# Varying a nanobody against a MazG-like protein

The target is an NTP pyrophosphohydrolase MazG-like domain-containing protein, possibly just one domain of it.

Target sequence: MSKTIQQLQKLMVDQLKRRGYYPKEEKEVLLRLGEEMGEVFEAVRENQTKKELSYEVVDVFWNVLRFCELKNIDLEKSFIEKLEKNEQRPLPKKVKNVSENS

Starting nanobody: QLQLVESGGGLVQAGGSLRLSCTASGRTKDMGWFRQGPGKEREFVALISGRGSFTYYADSVKGRFTISRDNAKNTLYLQMNSLKSEDTAVYYCAADRERVEFPDDFAYWGKGTRVTVSS

This is the structural model for those sequences.
Amino acid sequence: MSKTIQQLQKLMVDQLKRRGYYPKEEKEVLLRLGEEMGEVFEAVRENQTKKELSYEVVDVFWNVLRFCELKNIDLEKSFIEKLEKNEQRPLPKKVKNVSENS
Amino acid sequence: QLQLVESGGGLVQAGGSLRLSCTASGRTKDMGWFRQGPGKEREFVALISGRGSFTYYADSVKGRFTISRDNAKNTLYLQMNSLKSEDTAVYYCAADRERVEFPDDFAYWGKGTRVTVSS
Repeated sequence: MSKTIQQLQKLMVDQLKRRGYYPKEEKEVLLRLGEEMGEVFEAVRENQTKKELSYEVVDVFWNVLRFCELKNIDLEKSFIEKLEKNEQRPLPKKVKNVSENS
Repeated sequence: QLQLVESGGGLVQAGGSLRLSCTASGRTKDMGWFRQGPGKEREFVALISGRGSFTYYADSVKGRFTISRDNAKNTLYLQMNSLKSEDTAVYYCAADRERVEFPDDFAYWGKGTRVTVSS
């Protein structure tokens, strides 16, 4: 059975609370997020296995969820709202020029 | 089997400086320094991420100690300045091949190097 983003965030938070963790300020979470993004780039550049790449991507997502928790952001709700907002955007009037350049 | 070997410990007078090194036998991600003073539990000192962009320090050493690494040499450093007698301890290098969320979850540990700060 699949889990929602909200459920994954709760599982993460529960684990962090049970195990005790470093005090994390917003700045520290953002620095770790950038570090883990670097690991994703390296995994691709070095042709690491799909499993290794997947774990680096998870570490990025983990820190996104940590940041959302710190800022009291409901990521799932915000994602859905942004998706709908993007769907309702009109097409740019200059889309024709892009097609001619291909 | 990742192996970690510390060096650079010794006797130093209060107010002095000392640089510890730890050489790993292979690639690592998170690395850290811990210490155990006489009659005390082992305590966290500092952590550095695999790429070096994230560091974290115990409050007792912040501003005095600097953790760094040279990945080309698989070597971790701890620059210790303004040393105090309470910094007297055996210092341990720790490492993992994965991101470490919790300080007690480091998978690999060195045997330690002794630092004695005389008053």

The site on the target is mostly helical. Its acidic stretch includes Glu35, Glu36, Glu39, Glu42, Glu56 and Asp59, with Arg32 alongside. Leu16, Leu31, Trp62 and a loop from Gly20 to Lys24 offer nonpolar surface.

Every structure here is computed, and every effect on binding reflects a prediction model's judgment of the interface, not a measurement. Each variant is built on the template, the best design so far. All substitutions are in the nanobody, and numbering runs sequentially along each chain rather than following an antibody scheme.

## Ser49→Ile

Predicted affinity falls sharply with isoleucine at position 49. The original serine, in CDR2, hydrogen-bonds to target Glu35 and sits snugly against it. Isoleucine is bulkier and has no hydroxyl, which may be why no reliable binding mode emerges.

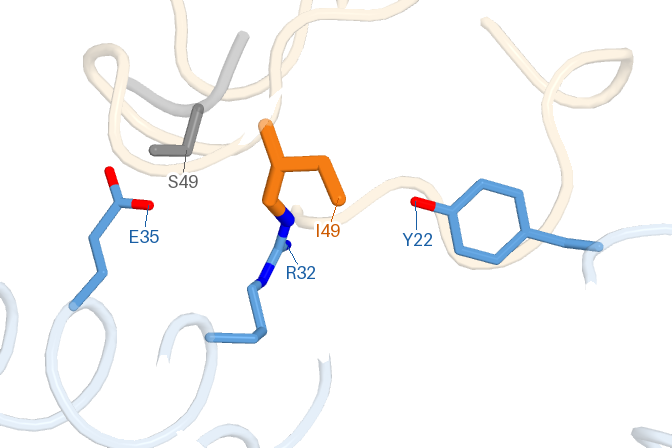
Ser49→Ile near target Tyr22, Arg32 and Glu35, with the old side chain gray, the new one orange and target residues blue. Dashes in these pictures mark polar contacts in a single prediction; a bond that most other predictions lack is treated as absent in the text.

## Tyr56→Arg + Phe102→Tyr

This pair leaves predicted affinity about level. Arg56 replaces packing against target Glu28 with a salt bridge, but also approaches the positive target Lys24, so the effects may cancel. In CDR3, Tyr102 still lies against target Leu16 and Arg19 and adds a hydrogen bond to Gln15. Neither substitution is kept.

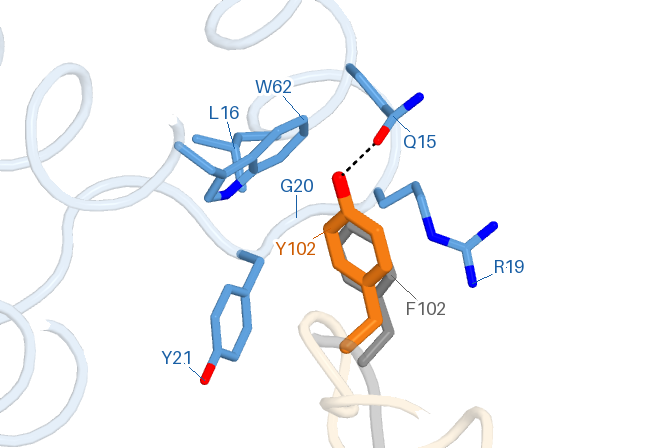
Phe102→Tyr near target Gln15, Leu16, Arg19 and Trp62.

## Arg51→Ser + Glu98→Gln + Glu101→Asn

Three neutral replacements bring a predicted gain, and this variant becomes the template. Ser51 gives up arginine's salt bridges to target Glu39 and Glu42, but removes a positive charge near target Arg45. Gln98 rests against target Tyr55, whereas glutamate sat near the target's acidic Glu56 and Asp59. Asn101 meets target Trp62, leaving behind Leu16 and a salt bridge to Arg66.

Relief of charge repulsion may outweigh the lost bridges and several lost CDR2 hydrogen bonds to target Glu35, though no single substitution can take the credit.

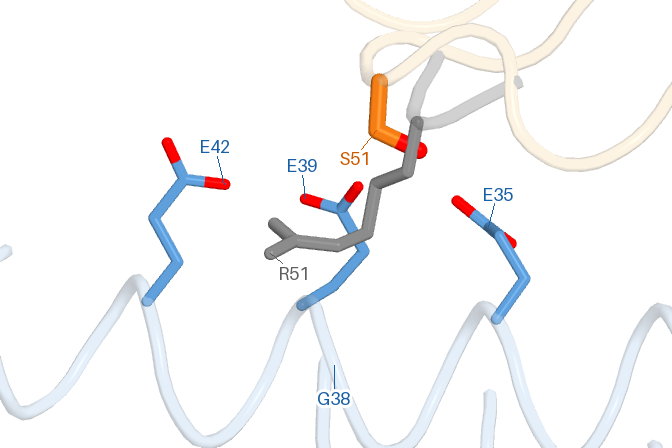
Arg51→Ser near target Glu35, Gly38, Glu39 and Glu42.

## Arg99→Tyr

Tyrosine at position 99 gives a predicted loss. The ring preserves arginine's packing against target Arg32, Glu36 and Asp59, but cannot reproduce its salt bridges to Glu35, Glu36 and Asp59. A largely nonpolar ring probably suits these acidic surroundings poorly.

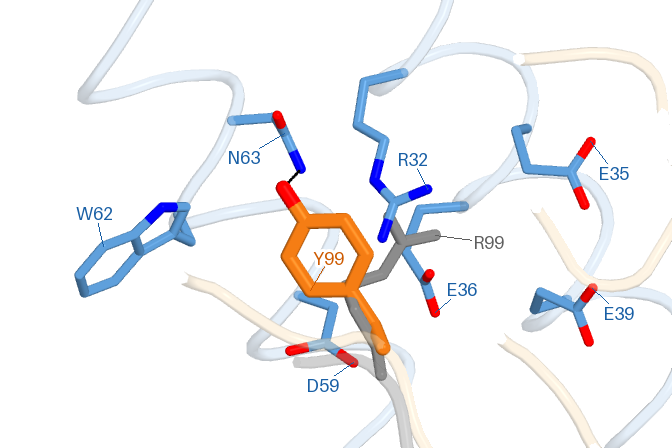
Arg99→Tyr near target Arg32, Glu35, Glu36 and Asp59.

## Arg99→Phe + Asn101→Tyr

With both aromatics in place, predicted affinity falls steeply. Phe99 likewise retains the packing and forfeits the salt bridges, while Tyr101 stays against target Trp62. The contacts resemble those of the previous variant and do not explain the larger drop.

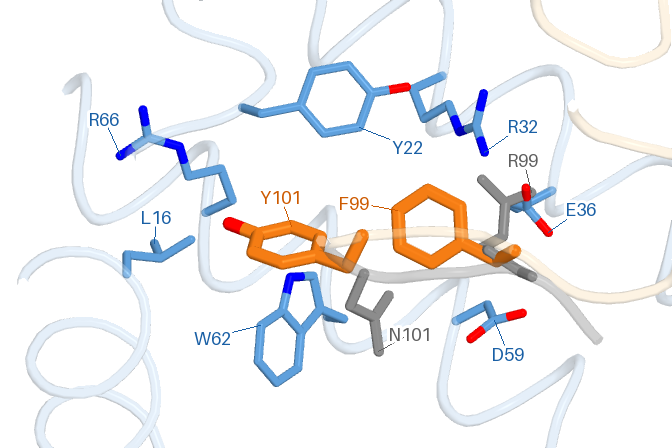
Arg99→Phe + Asn101→Tyr near target Arg32, Glu36, Asp59 and Trp62.

## Lys29→His + Asn101→Met

The result is a large predicted loss, with no dependable placement on the target. Lys29, in CDR1, forms salt bridges with target Glu39 and Glu56 that a shorter, mostly neutral histidine is unlikely to maintain. Methionine beside target Trp62 may share the blame.

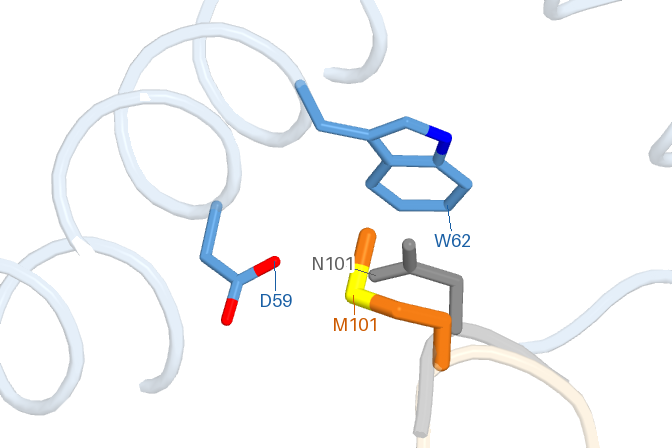
Asn101→Met near target Asp59 and Trp62.

## Tyr56→Glu + Asn101→Ile

Predicted affinity falls far below the template's, and the binding mode becomes uncertain. Tyr56 lies against target Tyr22, Pro23 and Glu28, so glutamate would remove a ring and put like charges together. Isoleucine also replaces the polar amide next to target Trp62, and the two effects cannot be separated.

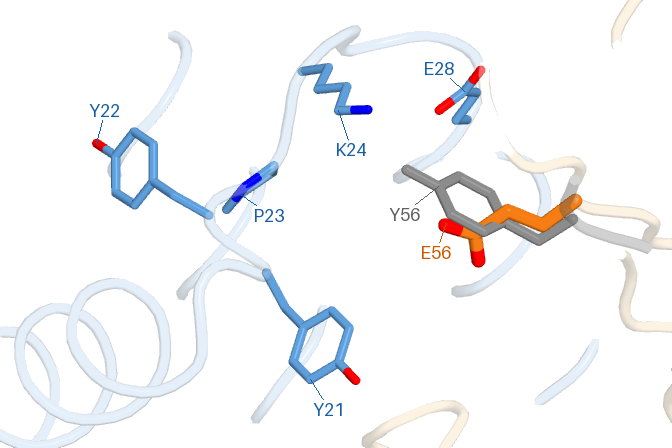
Tyr56→Glu near target Tyr22, Pro23, Lys24 and Glu28.

## Phe54→Gln

Glutamine at position 54 causes a large predicted loss. Phe54 spreads across target Glu28, Leu31, Arg32 and Glu35, whose side chains offer carbon surface even when their tips are charged. A flexible amide probably cannot cover this helix face as the ring does, and no convincing complex is predicted.

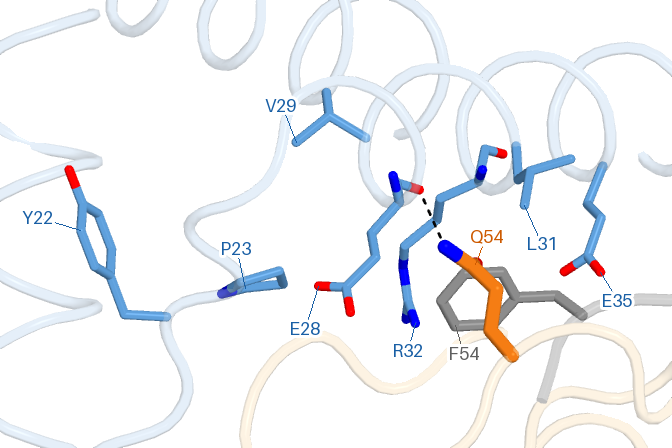
Phe54→Gln near target Glu28, Leu31, Arg32 and Glu35.

## Gln98→Arg + Asn101→Tyr

Predicted affinity falls heavily for this pair. The template's amides touch target Tyr55 and Trp62, respectively. Larger side chains may crowd CDR3, but the modelled complex is too uncertain to show it.

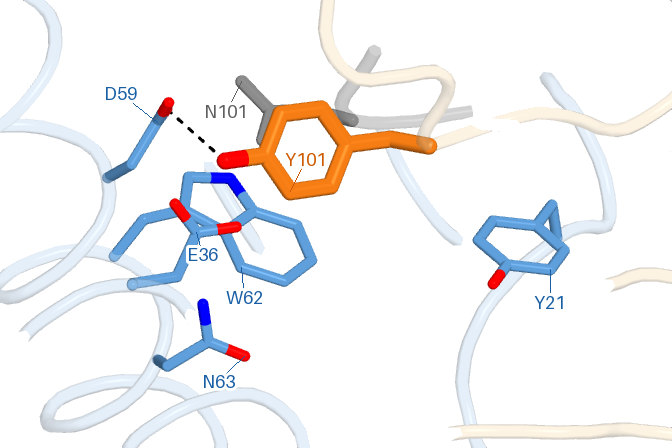
Asn101→Tyr near target Tyr21, Glu36, Asp59 and Trp62.

## Gly50→Gln + Phe102→Tyr + Pro103→Gly

Together these produce a large predicted loss, and the nanobody finds no settled position. Gly50 grazes target Glu35, Phe102 covers the patch around target Leu16, and Pro103 leans on target Tyr22. Tyr102 was tolerated in an earlier pairing, so added bulk at 50 or lost packing and rigidity at 103 seems the likelier cause.

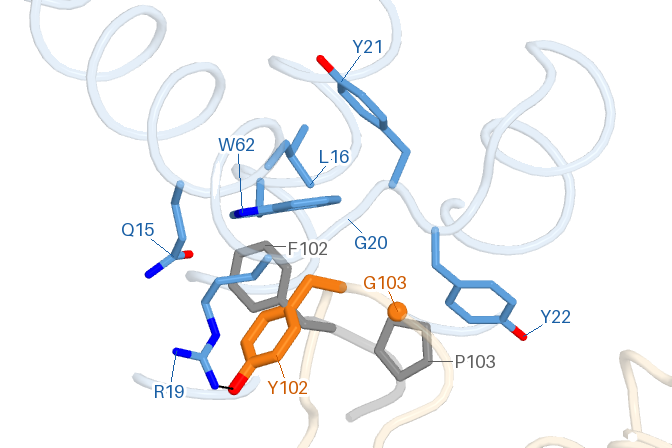
Phe102→Tyr + Pro103→Gly near target Leu16, Arg19, Tyr22 and Trp62.

## Asn101→Tyr

On its own, tyrosine at 101 makes predicted affinity fall sharply. Asparagine fits against target Trp62, while the ring yields no trustworthy arrangement, perhaps because of its size. This substitution could account for the losses in both earlier variants containing it, leaving the effects of Phe99 and Arg98 unresolved.

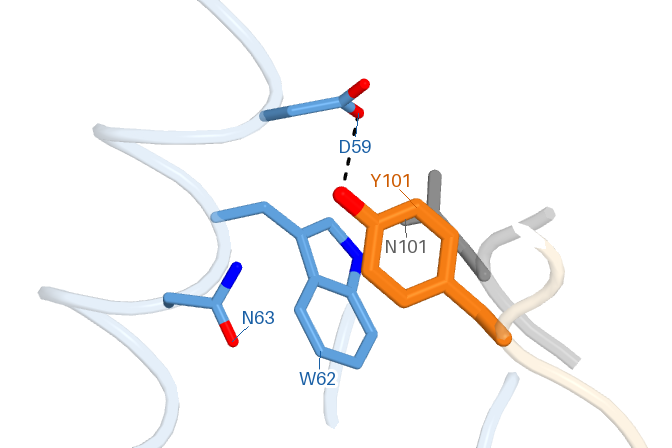
Asn101→Tyr near target Asp59, Trp62 and Asn63.

## Gln98→Glu + Val100→Leu + Asn101→Asp

A large predicted loss follows, with no clear binding mode. The variant adds negative charges to a loop facing target Glu56 and Asp59, making repulsion a plausible cause. Val100 bonds to target Arg32 through its backbone, which leucine could in principle also do.

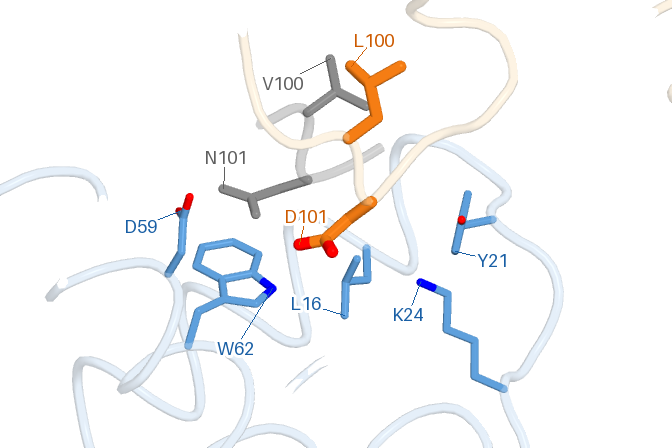
Val100→Leu + Asn101→Asp near target Leu16, Tyr21, Asp59 and Trp62.

## Leu47→Trp + Phe54→Asp + Val100→Tyr

Here predicted affinity falls a long way, and the complex is poorly defined. Aspartate removes the Phe54 ring and would put an acid near target Glu28 and Glu35. That might suffice, although large aromatics at 47 and 100, both near target Arg32, could contribute.

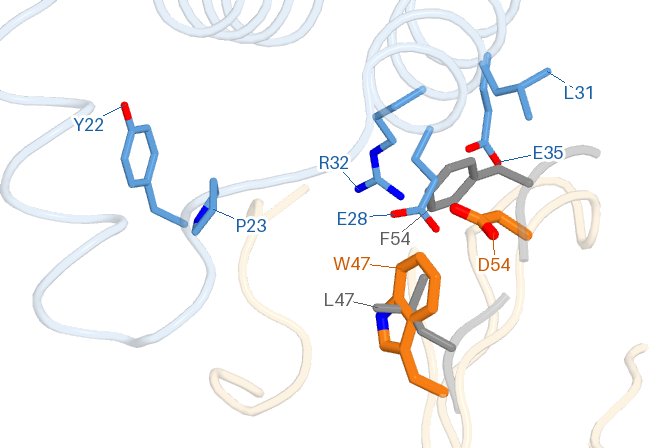
Leu47→Trp + Phe54→Asp near target Tyr22, Glu28, Arg32 and Glu35.

## Arg27→Trp + Gly50→Arg

This combination gives a predicted loss. Arg27 and Gly50 only brush target Glu46 and Glu35, respectively, and neither replacement finds a lasting partner. The cost may be indirect: nanobody Arg99 loses its salt bridge to target Asp59, which instead accepts a hydrogen bond from nanobody Asn101.

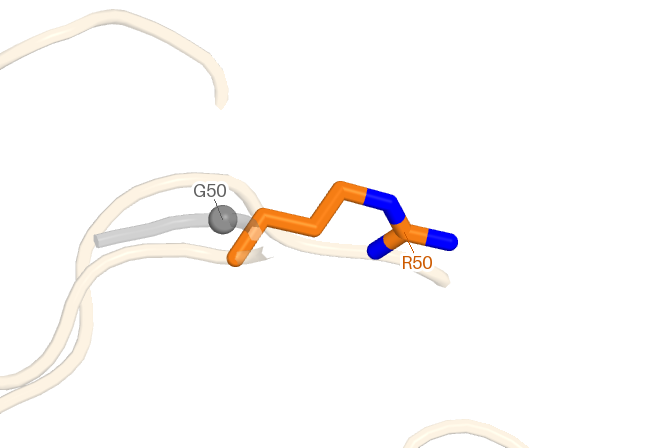
Gly50→Arg, with no target residue close enough to be drawn.

## Arg99→Asn + Val100→Leu

Predicted affinity rises, and both substitutions enter the template. Asn99 trades arginine's salt bridges for a hydrogen bond to target Glu36 and removes a positive charge beside target Arg32. Leu100 preserves the backbone bond to that arginine. Nanobody Ser49 and Ser51 also gain hydrogen bonds to target Glu35, but they did so with Tyr99 too, so those bonds alone cannot explain the gain.

A compact, neutral hydrogen-bond donor may suit this patch of mixed charges better than arginine or a ring, though leucine's share is unknown.

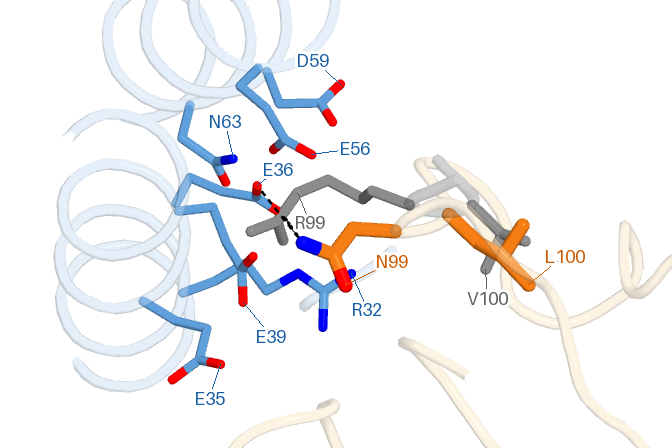
Arg99→Asn + Val100→Leu near target Arg32, Glu36, Glu56 and Asp59.

## Ser49→Tyr

Tyrosine at 49 brings a large predicted loss. The serine is again hydrogen-bonded to target Glu35, and its replacement leaves no credible fit. Tyrosine has a hydroxyl but holds it much farther out, so, as with isoleucine, size is a likely problem.

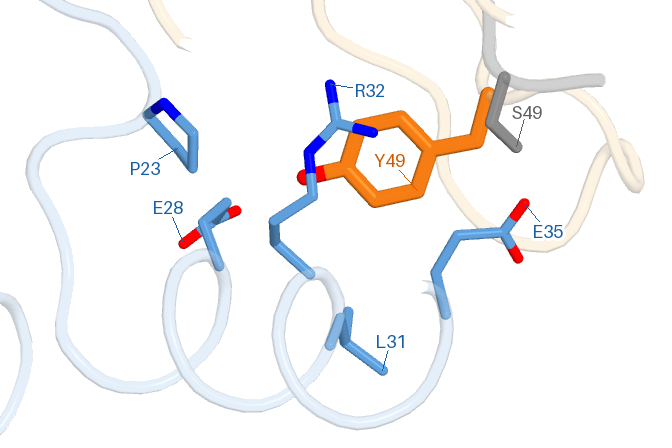
Ser49→Tyr near target Glu28, Leu31, Arg32 and Glu35.

## Ser51→Arg + Asn101→Glu

Restoring these starting residues makes predicted affinity fall steeply. Arg51 regains a salt bridge to target Glu42, and Glu101 one to target Arg66. However, Arg51 is back near target Arg45, and the nanobody shifts: Phe54 leaves target Pro23, while Tyr56 leaves target Tyr22 and Pro23. The added contacts apparently do not repay the repulsion and lost packing.

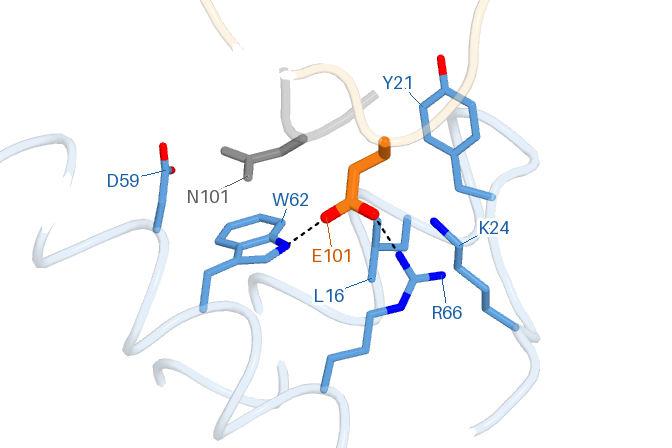
Asn101→Glu near target Leu16, Trp62 and Arg66.

## Arg27→Lys

Predicted affinity is essentially unchanged with lysine, and the template keeps arginine. Both form salt bridges with target Glu42 and Glu46, suggesting that either positive side chain serves here.

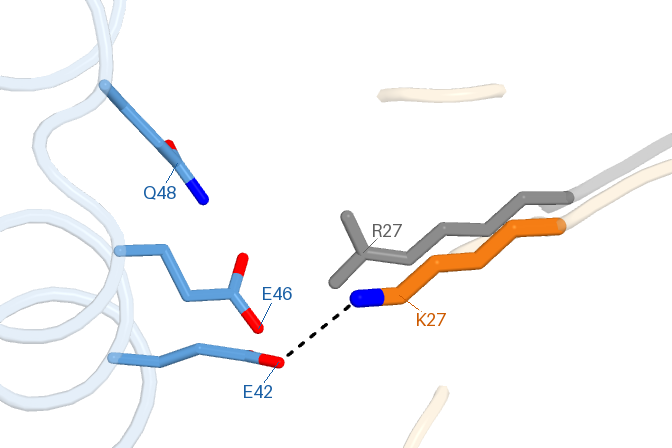
Arg27→Lys near target Glu42, Glu46 and Gln48.

## Pro103→Leu

Leucine at 103 delivers a large predicted gain and joins the template. Like proline, it rests against target Tyr22, while elsewhere a salt bridge between nanobody Asp59 and target Lys24 disappears. Leucine may cover the ring better or let CDR3 relax, but the contacts alone do not explain so large an effect.

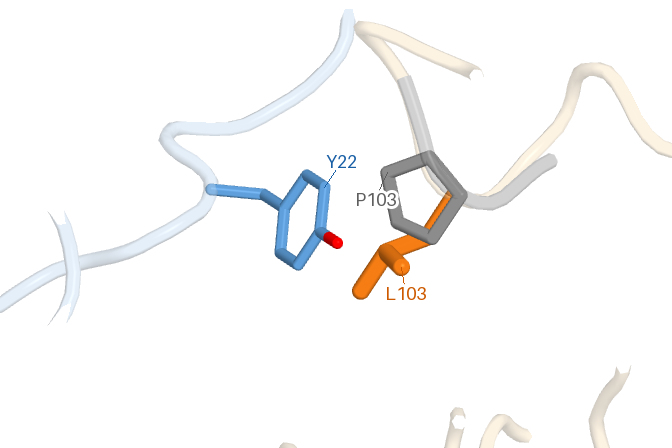
Pro103→Leu beside target Tyr22.

## The resulting design

The best design carries Arg51→Ser + Glu98→Gln + Arg99→Asn + Val100→Leu + Glu101→Asn + Pro103→Leu. Its predicted affinity is far above the starting nanobody's, and its interface is modelled with confidence.

Final sequence: QLQLVESGGGLVQAGGSLRLSCTASGRTKDMGWFRQGPGKEREFVALISGSGSFTYYADSVKGRFTISRDNAKNTLYLQMNSLKSEDTAVYYCAADRQNLNFLDDFAYWGKGTRVTVSS

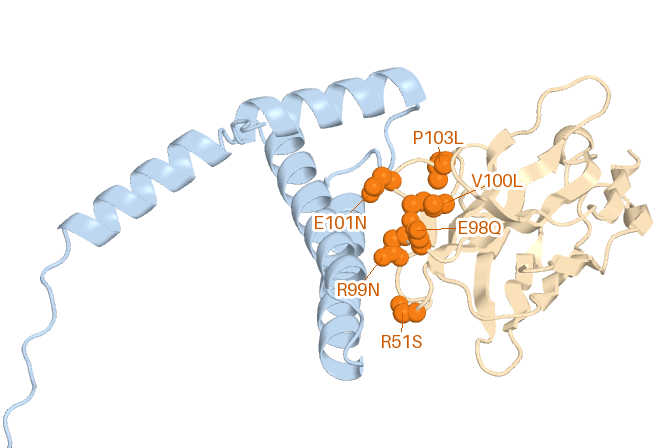
The final complex, with the target pale blue, the nanobody pale orange and side chains that differ from the start as orange spheres.

## What this target wants from a binder

The predictions favor nonpolar packing around the target's Tyr22 loop and neighboring helices, supplied by rings at nanobody positions 54, 56 and 102 and leucine at 103. Single substitutions support Phe54 and Leu103 most directly.

Along the acidic stretch, they favor small polar side chains: serines at 49, 51 and 53 around target Glu35, and neutral amides at 98, 99 and 101, though much of this evidence comes from combined substitutions. Charges remain where they have partners, as with nanobody Lys29 at target Glu39 and Glu56, nanobody Asp30 at target Arg32, and nanobody Asp104 and Asp105 at target Arg19.

The predictions argue against bulk at 49, aromatics at 99 or 101, and losing the ring at 54. They also suggest avoiding charges at 51, 98 and 99 that sit beside a like charge on the target, even when a salt bridge is on offer.